The site on this ACT domain-containing protein from a Rhodospirillaceae bacterium poses a problem of mixed chemistry. A helix exposes methionine, proline and leucine beside charged residues, a neighbouring strand presents aromatic rings, and the loop between them offers backbone groups that need polar partners. An 81-residue minibinder had to accommodate all three. The structures and binding changes described here were computed from predicted interfaces, and none was measured.

Target sequence: MSADFHRPQPSSGHNKPTTYDFVVYAEATPDVMPRVLDQFAKRSLVSTRWYSASVDGFAPQLQIDVRVSGVDEHQACHIARCLERLVHVQEVATARG

Starting binder: GKITYHHIYPNAKKKDGSYSMALLFEYIDPETGKKKVQLLLARYNAKTKKKSTDQYIYDDIKDVKNIKKDKNGYYEYEFED

Here is the predicted structure of the unmutated complex.
């Protein structure tokens, strides 16, 4: 299923990509985007790609894809947890870029 | 109502840690059903240590100053400094 994606390999000595993608699913309200942006801006993380679109469904849902460089796995997990706690945010997924 | 967003690429982070980000979204205002445009700006100036975030709401993308399209059809925002 997705076990490999969530199972860290504590391999020493290899270069880690410093790019992570965050996918945020949120209620489709205009105030959610400033809240998501702030999580990156307050950490001085400048996105290299930002994409957002409404997702079809029973209720309006917004999908926000943010790619940032200069983060490691620990930082990415921390940011994901902070995003999950935001008002209107329903789910957050991360992927190494 | 459904929400449709555009996004724009932010400026690159400078070596001194200064940065600028701009995001642009078109959406349908759920209260009025009318199209709106949201511009978000986030800036940090490492020399002055000033950090700011700003939000602007417009009725149309044409009303937004300092933007242009790049080769891929994405908008870029030109900061005045």
């Amino acid at each position: 299923m997705s076990a490999d994606f969530h199972r860290p390999q504590p391999s020493s000595g290899h270069n880690k990509p410093t790019t992570y993608d965050f996918v945020v699913y949120a209620e489709a309200t205009p105030d959610v985007m400033p809240r998501v942006l702030d999580q990156f801006a307050k950490r001085s993380l400048v996105s290299t790609r930002w994409y957002s679109a409404s997702v079809d469904g029973f209720a309006p849902q917004l999908q926000i894809d943010v790619r940032v460089s200069g983060v490691d796995e620990h930082q990415a997990c921390h940011i994901a947890r902070c995003l999950e706690r935001l008002v209107h945010v329903q789910e957050v997924a991360t992927a190494r870029g | 109502g459904k929400i449709t967003y555009h996004h724009i690429y932010p400026n690159a982070k400078k070596k001194d840690g200064s940065y600028s980000m701009a995001l642009l979204f078109e959406y349908i205002d759920p209260e009025t059903g009318k199209k709106k445009v949201q511009l978000l700006l986030a800036r940090y100036n490492a020399k002055t240590k000033k950090k700011s975030t700003d939000q602007y709401i417009y009725d149309d993308i044409k009303d937004v100053k300092n933007i242009k399209k790049d080769k891929n059809g994405y908008y870029e925002y030109e900061f005045e400094d």

The starting binder laid a β-sheet against the helix, with its Met21, Leu23, Leu40 and Ala42 gathered around target Leu37. At one edge, the backbone of binder Ile3 hydrogen-bonded to target Ser54. Every mutation was in the binder, and each mutant was made from, and compared with, the best design so far.

N11Y/L40M was predicted to impair binding severely. Binder Leu40, on the fourth strand, had rested against target Met33, Pro34 and Leu37, while Asn11, in a loop, only grazed target Val46. The mutant could not be placed reliably on the target, so it was unclear whether the bulky ring or the longer, more flexible methionine was responsible.

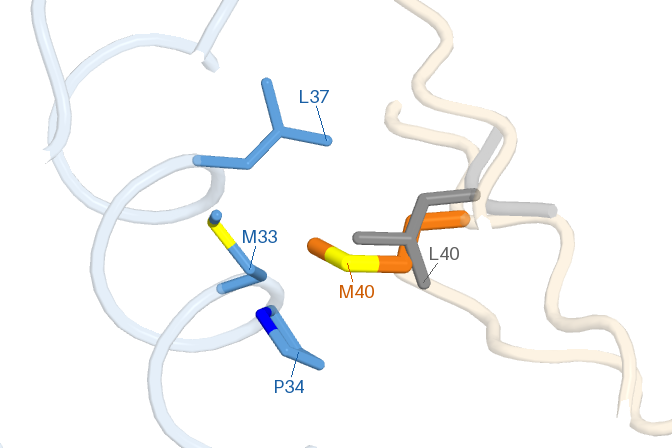
L40M beside target Met33, Pro34 and Leu37, with the old side chain in gray, the new one in orange and target residues in blue. Only one of the repeated predictions is pictured each time, with dashes for its possible hydrogen bonds; some don't hold up in repeat predictions, and the text doesn't count them.

H7N/M21L also gave a far poorer predicted binder. The binder's His7 had lain against target Arg49 and hydrogen-bonded to the Trp50 backbone, and its Met21 had reached from the third strand to target Leu37, Ala41 and Val46. A shorter, branched leucine might not span that patch, but no dependable pose emerged to show it.

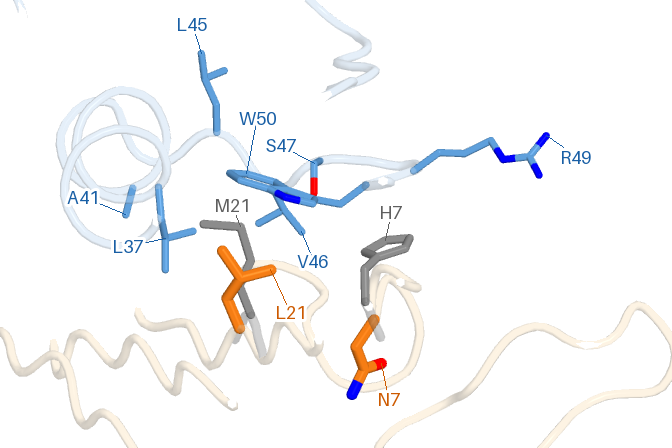
M21L and H7N with target residues including Leu37, Ala41, Val46, Arg49 and Trp50.

Y9Q/Y74Q was predicted to impair binding. Binder Tyr9 had only brushed target Thr48, and Tyr74, on the seventh strand, had no lasting contact. The mutant's placement was uncertain, and such sparse contacts did not explain the loss.

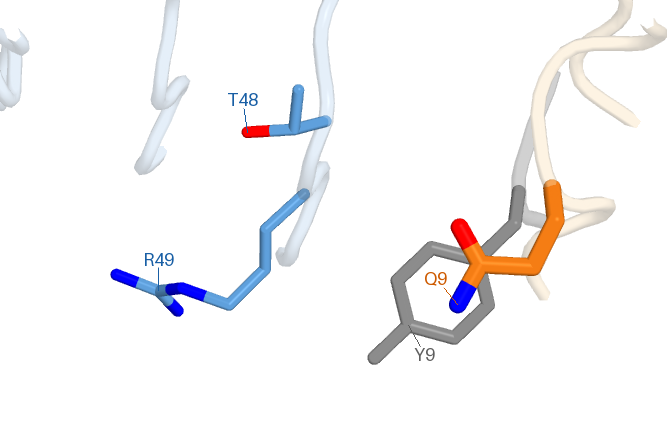
Y9Q near target Thr48 and Arg49.

Y5F/Q38M was predicted to improve binding and became the best design so far. On the binder's first strand, Tyr5 had touched target Ser52, whereas phenylalanine lay along Trp50, Tyr51 and Ser52, as binder Phe25 lost its own contact with Ser52. On the fourth strand, Met38 exchanged glutamine's hydrogen bond to the target Pro30 backbone for contact with the same proline. Both mutations made the surface less polar, which plausibly suited these rings, though neither could be credited alone.

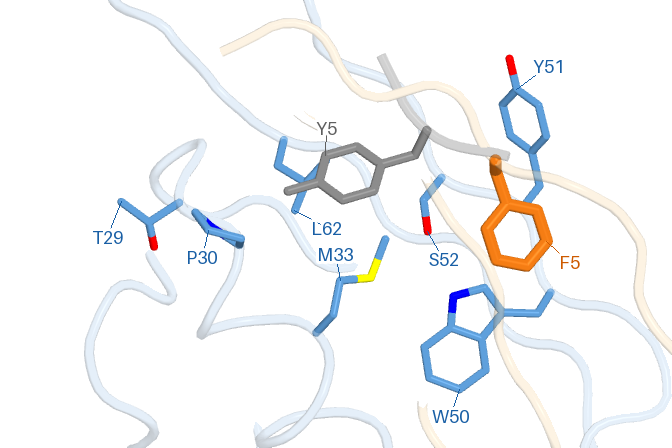
Y5F with target Trp50, Tyr51 and Ser52, and nearby Pro30, Met33 and Leu62.

With F5N/F25R, predicted binding fell sharply and no trustworthy pose remained. The binder lost both the ring lying along target Trp50, Tyr51 and Ser52 and the third-strand ring against target Met33. An amide and a positive charge were probably ill suited to this largely nonpolar patch.

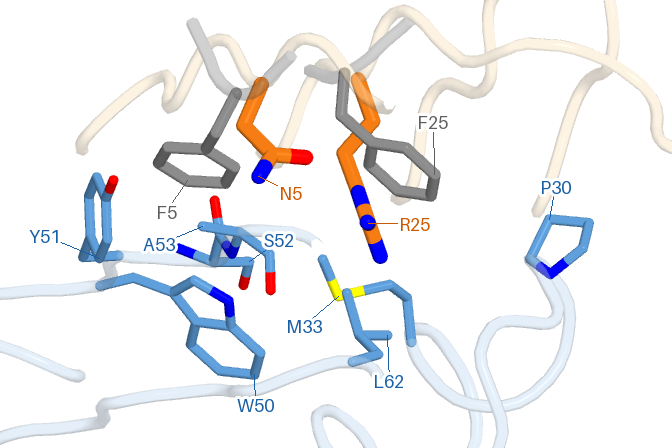
F25R and F5N laid onto the earlier design's pose, near target Met33, Trp50, Tyr51 and Ser52.

F5G/L40M was a much poorer predicted binder, again without a reliable placement. Glycine removed the binder's ring from the target's Trp50 strand and may have loosened its own strand too. Methionine replaced the leucine facing target Met33, Pro34 and Leu37, so its effect was once more entangled with another change.

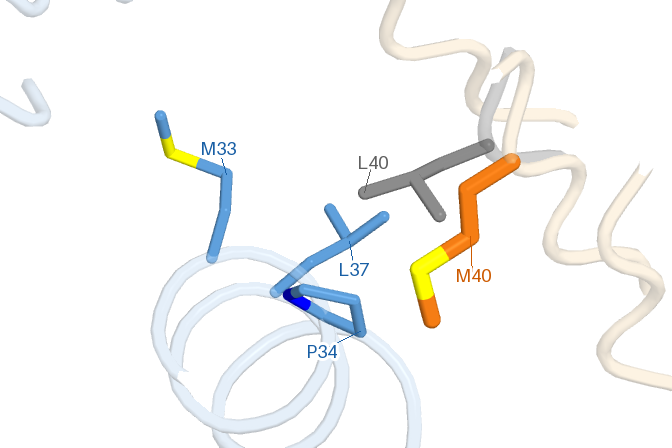
L40M facing target Met33, Pro34 and Leu37.

F5Y/N66G was predicted to impair binding. The restored binder tyrosine kept target Trp50 and Ser52 but lost Tyr51, while binder Asn11 gained contact with target Val46. Position 66, in a binder loop, made no persistent contact as either residue. The reduced ring contact could have mattered, as could extra flexibility from glycine.

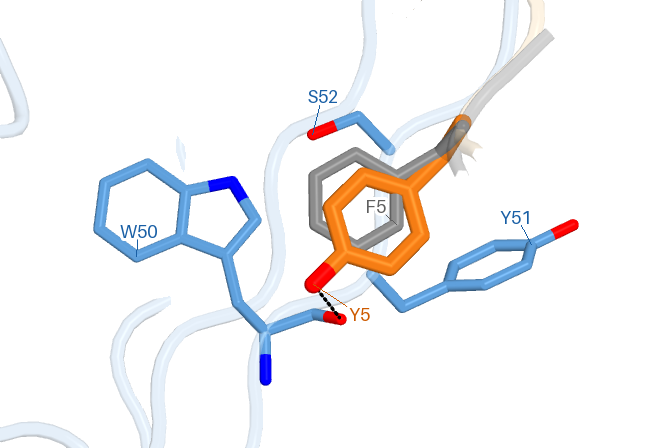
F5Y alongside target Trp50, Tyr51 and Ser52.

Y19F/L40V gave a better predicted binder and was carried forward. On the binder's third strand, Phe19 gave up tyrosine's hydrogen bond to the target Ala41 backbone but still covered Ala41, Ser44 and Val46. The smaller Val40 kept target Pro34 and Leu37 and released Met33, which binder Phe5 and Leu23 now reached. Trimming one side chain may have let its neighbours settle closer, although the two mutations were not separated.

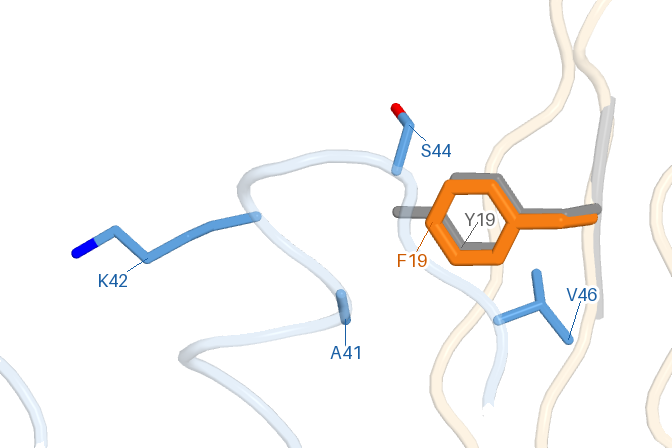
Y19F with target Ala41, Lys42, Ser44 and Val46.

F5Y/T53I was predicted to improve binding further and became the best design so far. Binder Tyr5 met target Trp50, Tyr51 and Ser52, where phenylalanine had most recently met Met33, Trp50 and Ser52, and binder Ile3 gained target Ala28. On the fifth strand, Ile53 traded threonine's hydrogen bond to target Asp38 for contact with Pro34 and Asp38, plausibly covering more of the helix. F5Y had now appeared in both a loss and a gain, so the hydroxyl had no consistent effect that could be read from these pairs.

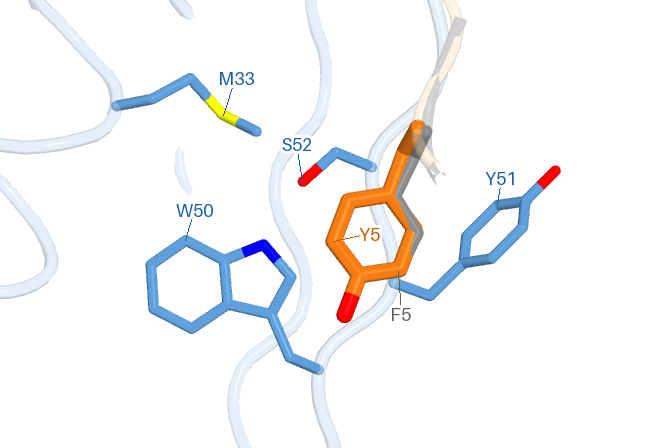
F5Y among target Met33, Trp50, Tyr51 and Ser52.

L23F/I53N was predicted to impair binding greatly. Binder Leu23 had sat centrally on the third strand, against target Met33, Leu37 and Trp50. Phenylalanine may have crowded that space, while asparagine took away the nonpolar surface facing target Pro34. The model was too uncertain to distinguish these possibilities.

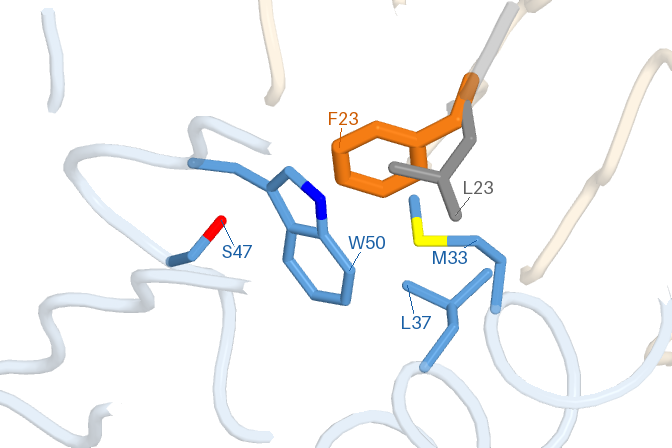
L23F near target Met33, Leu37, Ser47 and Trp50.

K51A/Q55E, both on the fifth strand, made a poorer predicted binder. Binder Lys51 had hydrogen-bonded to the backbone of target Lys42, whereas alanine simply touched Ala41 and Lys42. Glu55 stayed against target Pro34, as glutamine had. Binder Phe19 and Tyr44 gained contacts with target Leu45 and Ser44, respectively, but the hydrogen bonds from binder Asn11 to target Ser47 and from binder Lys13 to target Ser44 disappeared. The added contacts apparently did not make up for the lost polar ones.

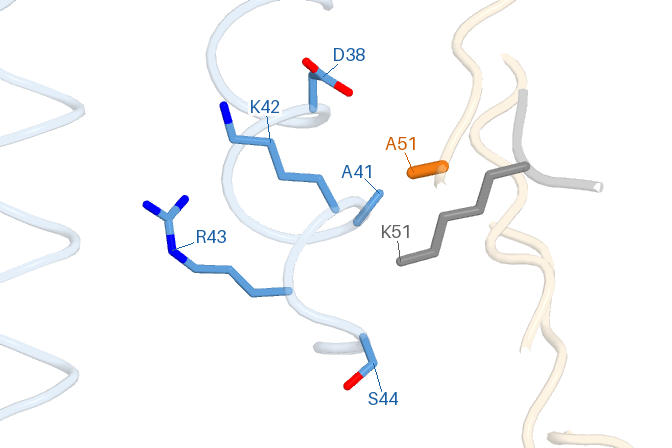
K51A near target Asp38, Ala41, Lys42, Arg43 and Ser44.

Predicted binding dropped steeply with H7A/N11A. Binder Asn11 had hydrogen-bonded to both the backbone and side chain of target Ser47, while alanine only skimmed Val46 and Ser47. Binder His7 had by then been only lightly touching target Trp50 and Tyr51, and Ala7 made no stable contact. The lost hydrogen bonds offered the clearest explanation, though histidine might also have shaped the binder's loop.

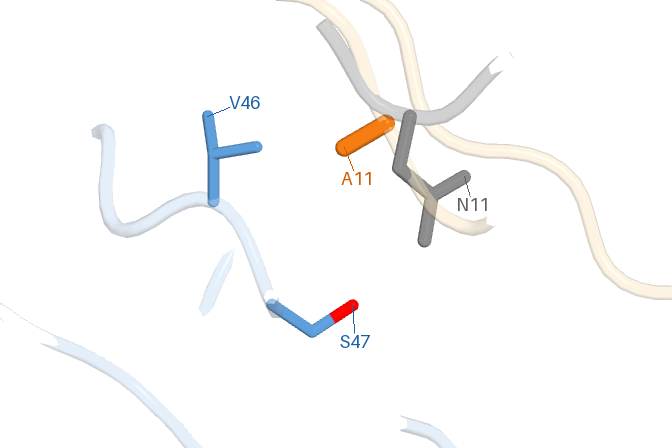
N11A beside target Val46 and Ser47.

Y5F/K51A was a far poorer predicted binder, with no credible pose. It removed the hydroxyl from the binder ring lying along target Trp50, Tyr51 and Ser52, and the amine that bonded to the target Lys42 backbone. Since phenylalanine had served in earlier designs, suspicion fell on losing the lysine, but the larger loss than with K51A/Q55E suggested that the partner mutation mattered too.

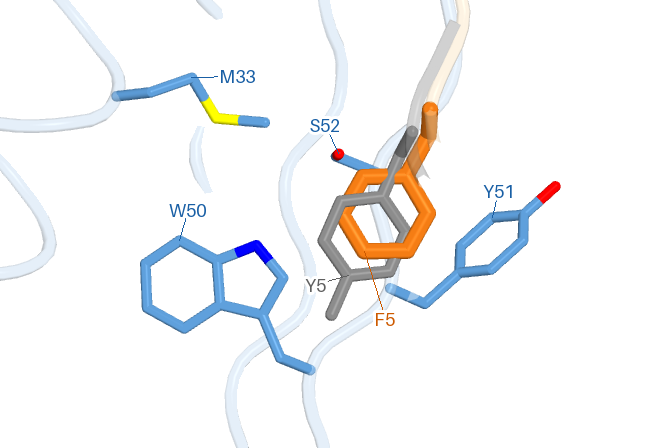
Y5F near target Met33, Trp50, Tyr51 and Ser52.

T4L/E80D left predicted binding essentially unchanged and was not kept. Neither binder position, one on the first strand and one in a terminal loop, held a contact with the target before or after. A strand's side chains alternate between faces, so position 4 probably pointed away while its neighbours engaged.

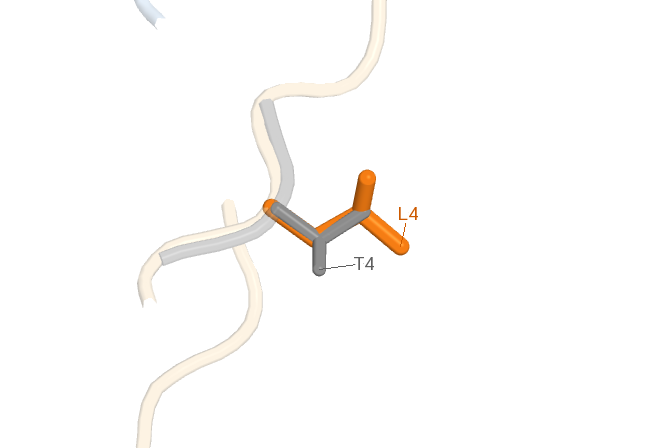
T4L, with no target residue close enough to be drawn.

H7A/K51A was predicted to impair binding heavily, and the complex could not be modelled with confidence. The binder lost its slight histidine contact with target Trp50 and Tyr51 along with the lysine's bond to the target Lys42 backbone. Both mutations had featured in earlier losses, though never alone.

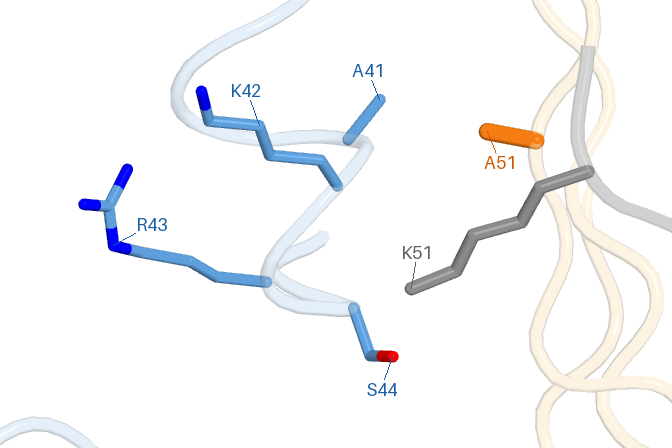
K51A beside target Ala41, Lys42, Arg43 and Ser44.

M21I/F25Y also produced a much poorer predicted binder. Binder Ile21 kept target Leu37 and Val46 but no longer reached Ala41. Binder Tyr25 stayed on target Met33 and hydrogen-bonded to the backbone of Pro30, which phenylalanine had simply rested against. The binder's first strand rearranged its contacts: Lys2 formed a salt bridge with target Asp56, Ile3 gained Thr29, and Tyr5 took over Leu62 from Ile3 while leaving Trp50 and Tyr51. The new polar bonds seemingly could not offset the disturbed nonpolar fit.

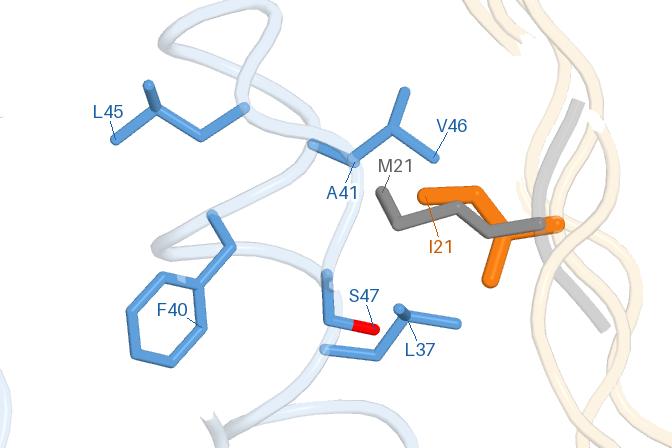
M21I with target residues including Leu37, Phe40, Ala41 and Val46.

L23A/I53V was predicted to cause a large loss of binding and yielded no reliable pose. Alanine probably left a gap against target Met33, Leu37 and Trp50, while valine shortened the binder side chain covering target Pro34 and Asp38. Cutting leucine back to a methyl group was the more drastic change.

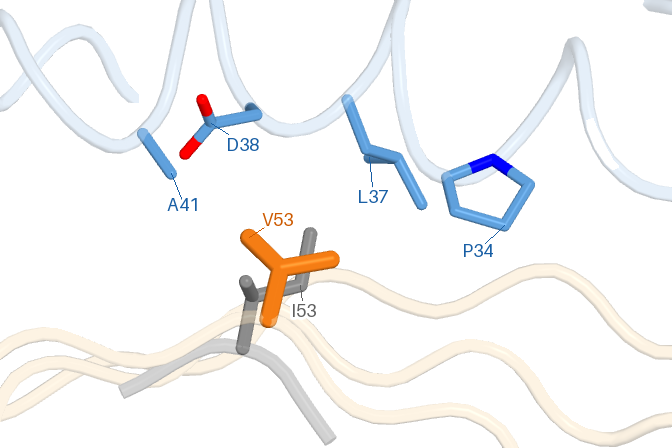
I53V facing target Pro34, Leu37, Asp38 and Ala41.

K13G/L23I was predicted to impair binding strongly. On the binder's second strand, glycine lost lysine's hydrogen bond to the target Ser44 backbone and its contact with Val46. Binder Ile23 retained target Leu37 and Trp50 but not Met33. The binder shifted as a whole, and its Ile3 lost target Ala28, Leu62 and the hydrogen bond to Ser54. With larger, smaller and differently branched replacements all appearing in poor mutants, leucine's particular shape seemed to matter, although each had a second mutation.

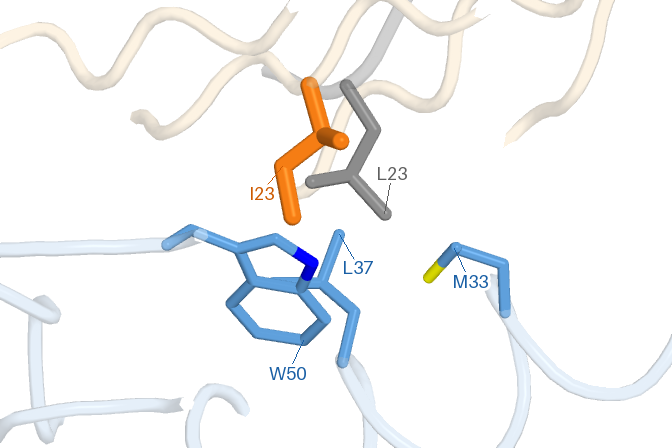
L23I against target Met33, Leu37 and Trp50.

K2D/F19S was a far poorer predicted binder. Binder position 2 only grazed target Ser54 as either residue, but Ser19 lost all of the ring's contact with target Ala41, Ser44 and Val46. Binder Asn11 gained target Val46 while losing its bond to the Ser47 side chain, binder Lys13 let go of the target Ser44 backbone, and binder Met38 left target Pro34. The ring may have both covered the target loop and steadied neighbouring contacts.

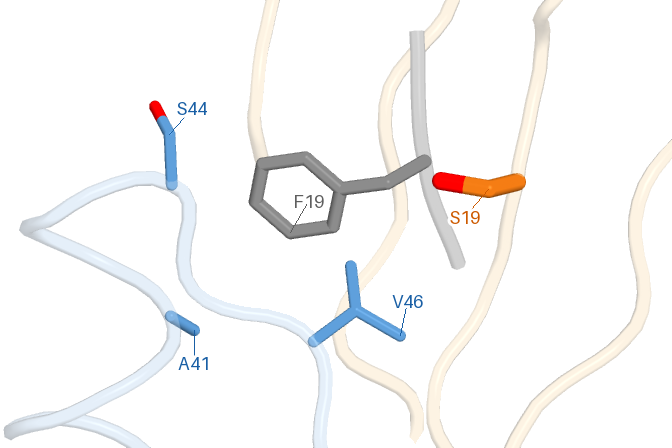
F19S near target Ala41, Ser44 and Val46.

The best design overall came from the F5Y/T53I mutant. It carried Y19F/Q38M/L40V/T53I relative to the start, with position 5 back at tyrosine. It was a far better predicted binder than the starting design, and its interface was modelled with confidence.

Final binder: GKITYHHIYPNAKKKDGSFSMALLFEYIDPETGKKKVMLVLARYNAKTKKKSIDQYIYDDIKDVKNIKKDKNGYYEYEFED

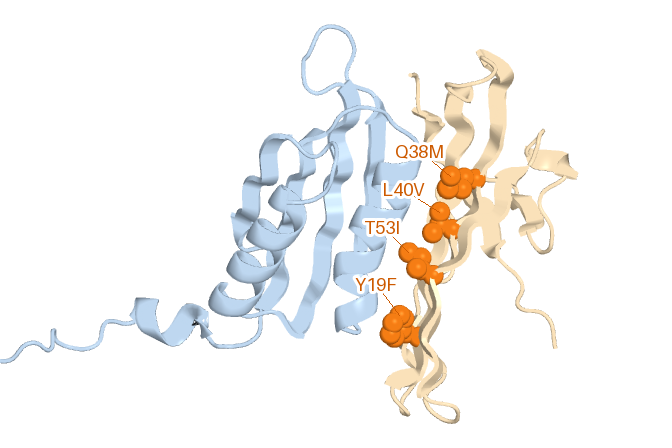
The final complex, with the target in pale blue, the binder in pale orange and side chains that differ from the start as orange spheres.

For this target, the predictions favor a closely fitted nonpolar sheet face, with the caveat that mutations were always tested in pairs. At its centre, they favor binder Leu23 against target Met33, Leu37 and Trp50, and an unbranched Met21 spanning target Leu37, Ala41 and Val46. Binder Met38, a compact Val40 and Ile53 suit the helix around target Pro34. Aromatic rings are favored at binder position 5 along the Trp50 strand, at 19 over target Ala41 and Val46, and at 25 against target Pro30 and Met33.

At the rim, the predictions favor keeping the hydrogen bonds from binder Asn11, Lys13 and Lys51 to target Ser47, Ser44 and Lys42, respectively, along with binder His7 and the backbone link from binder Ile3 to target Ser54. They argue against reshaping binder positions 21 and 23, replacing the interface rings with small or charged residues, or shortening the polar side chains that hold the target's loop and helix end.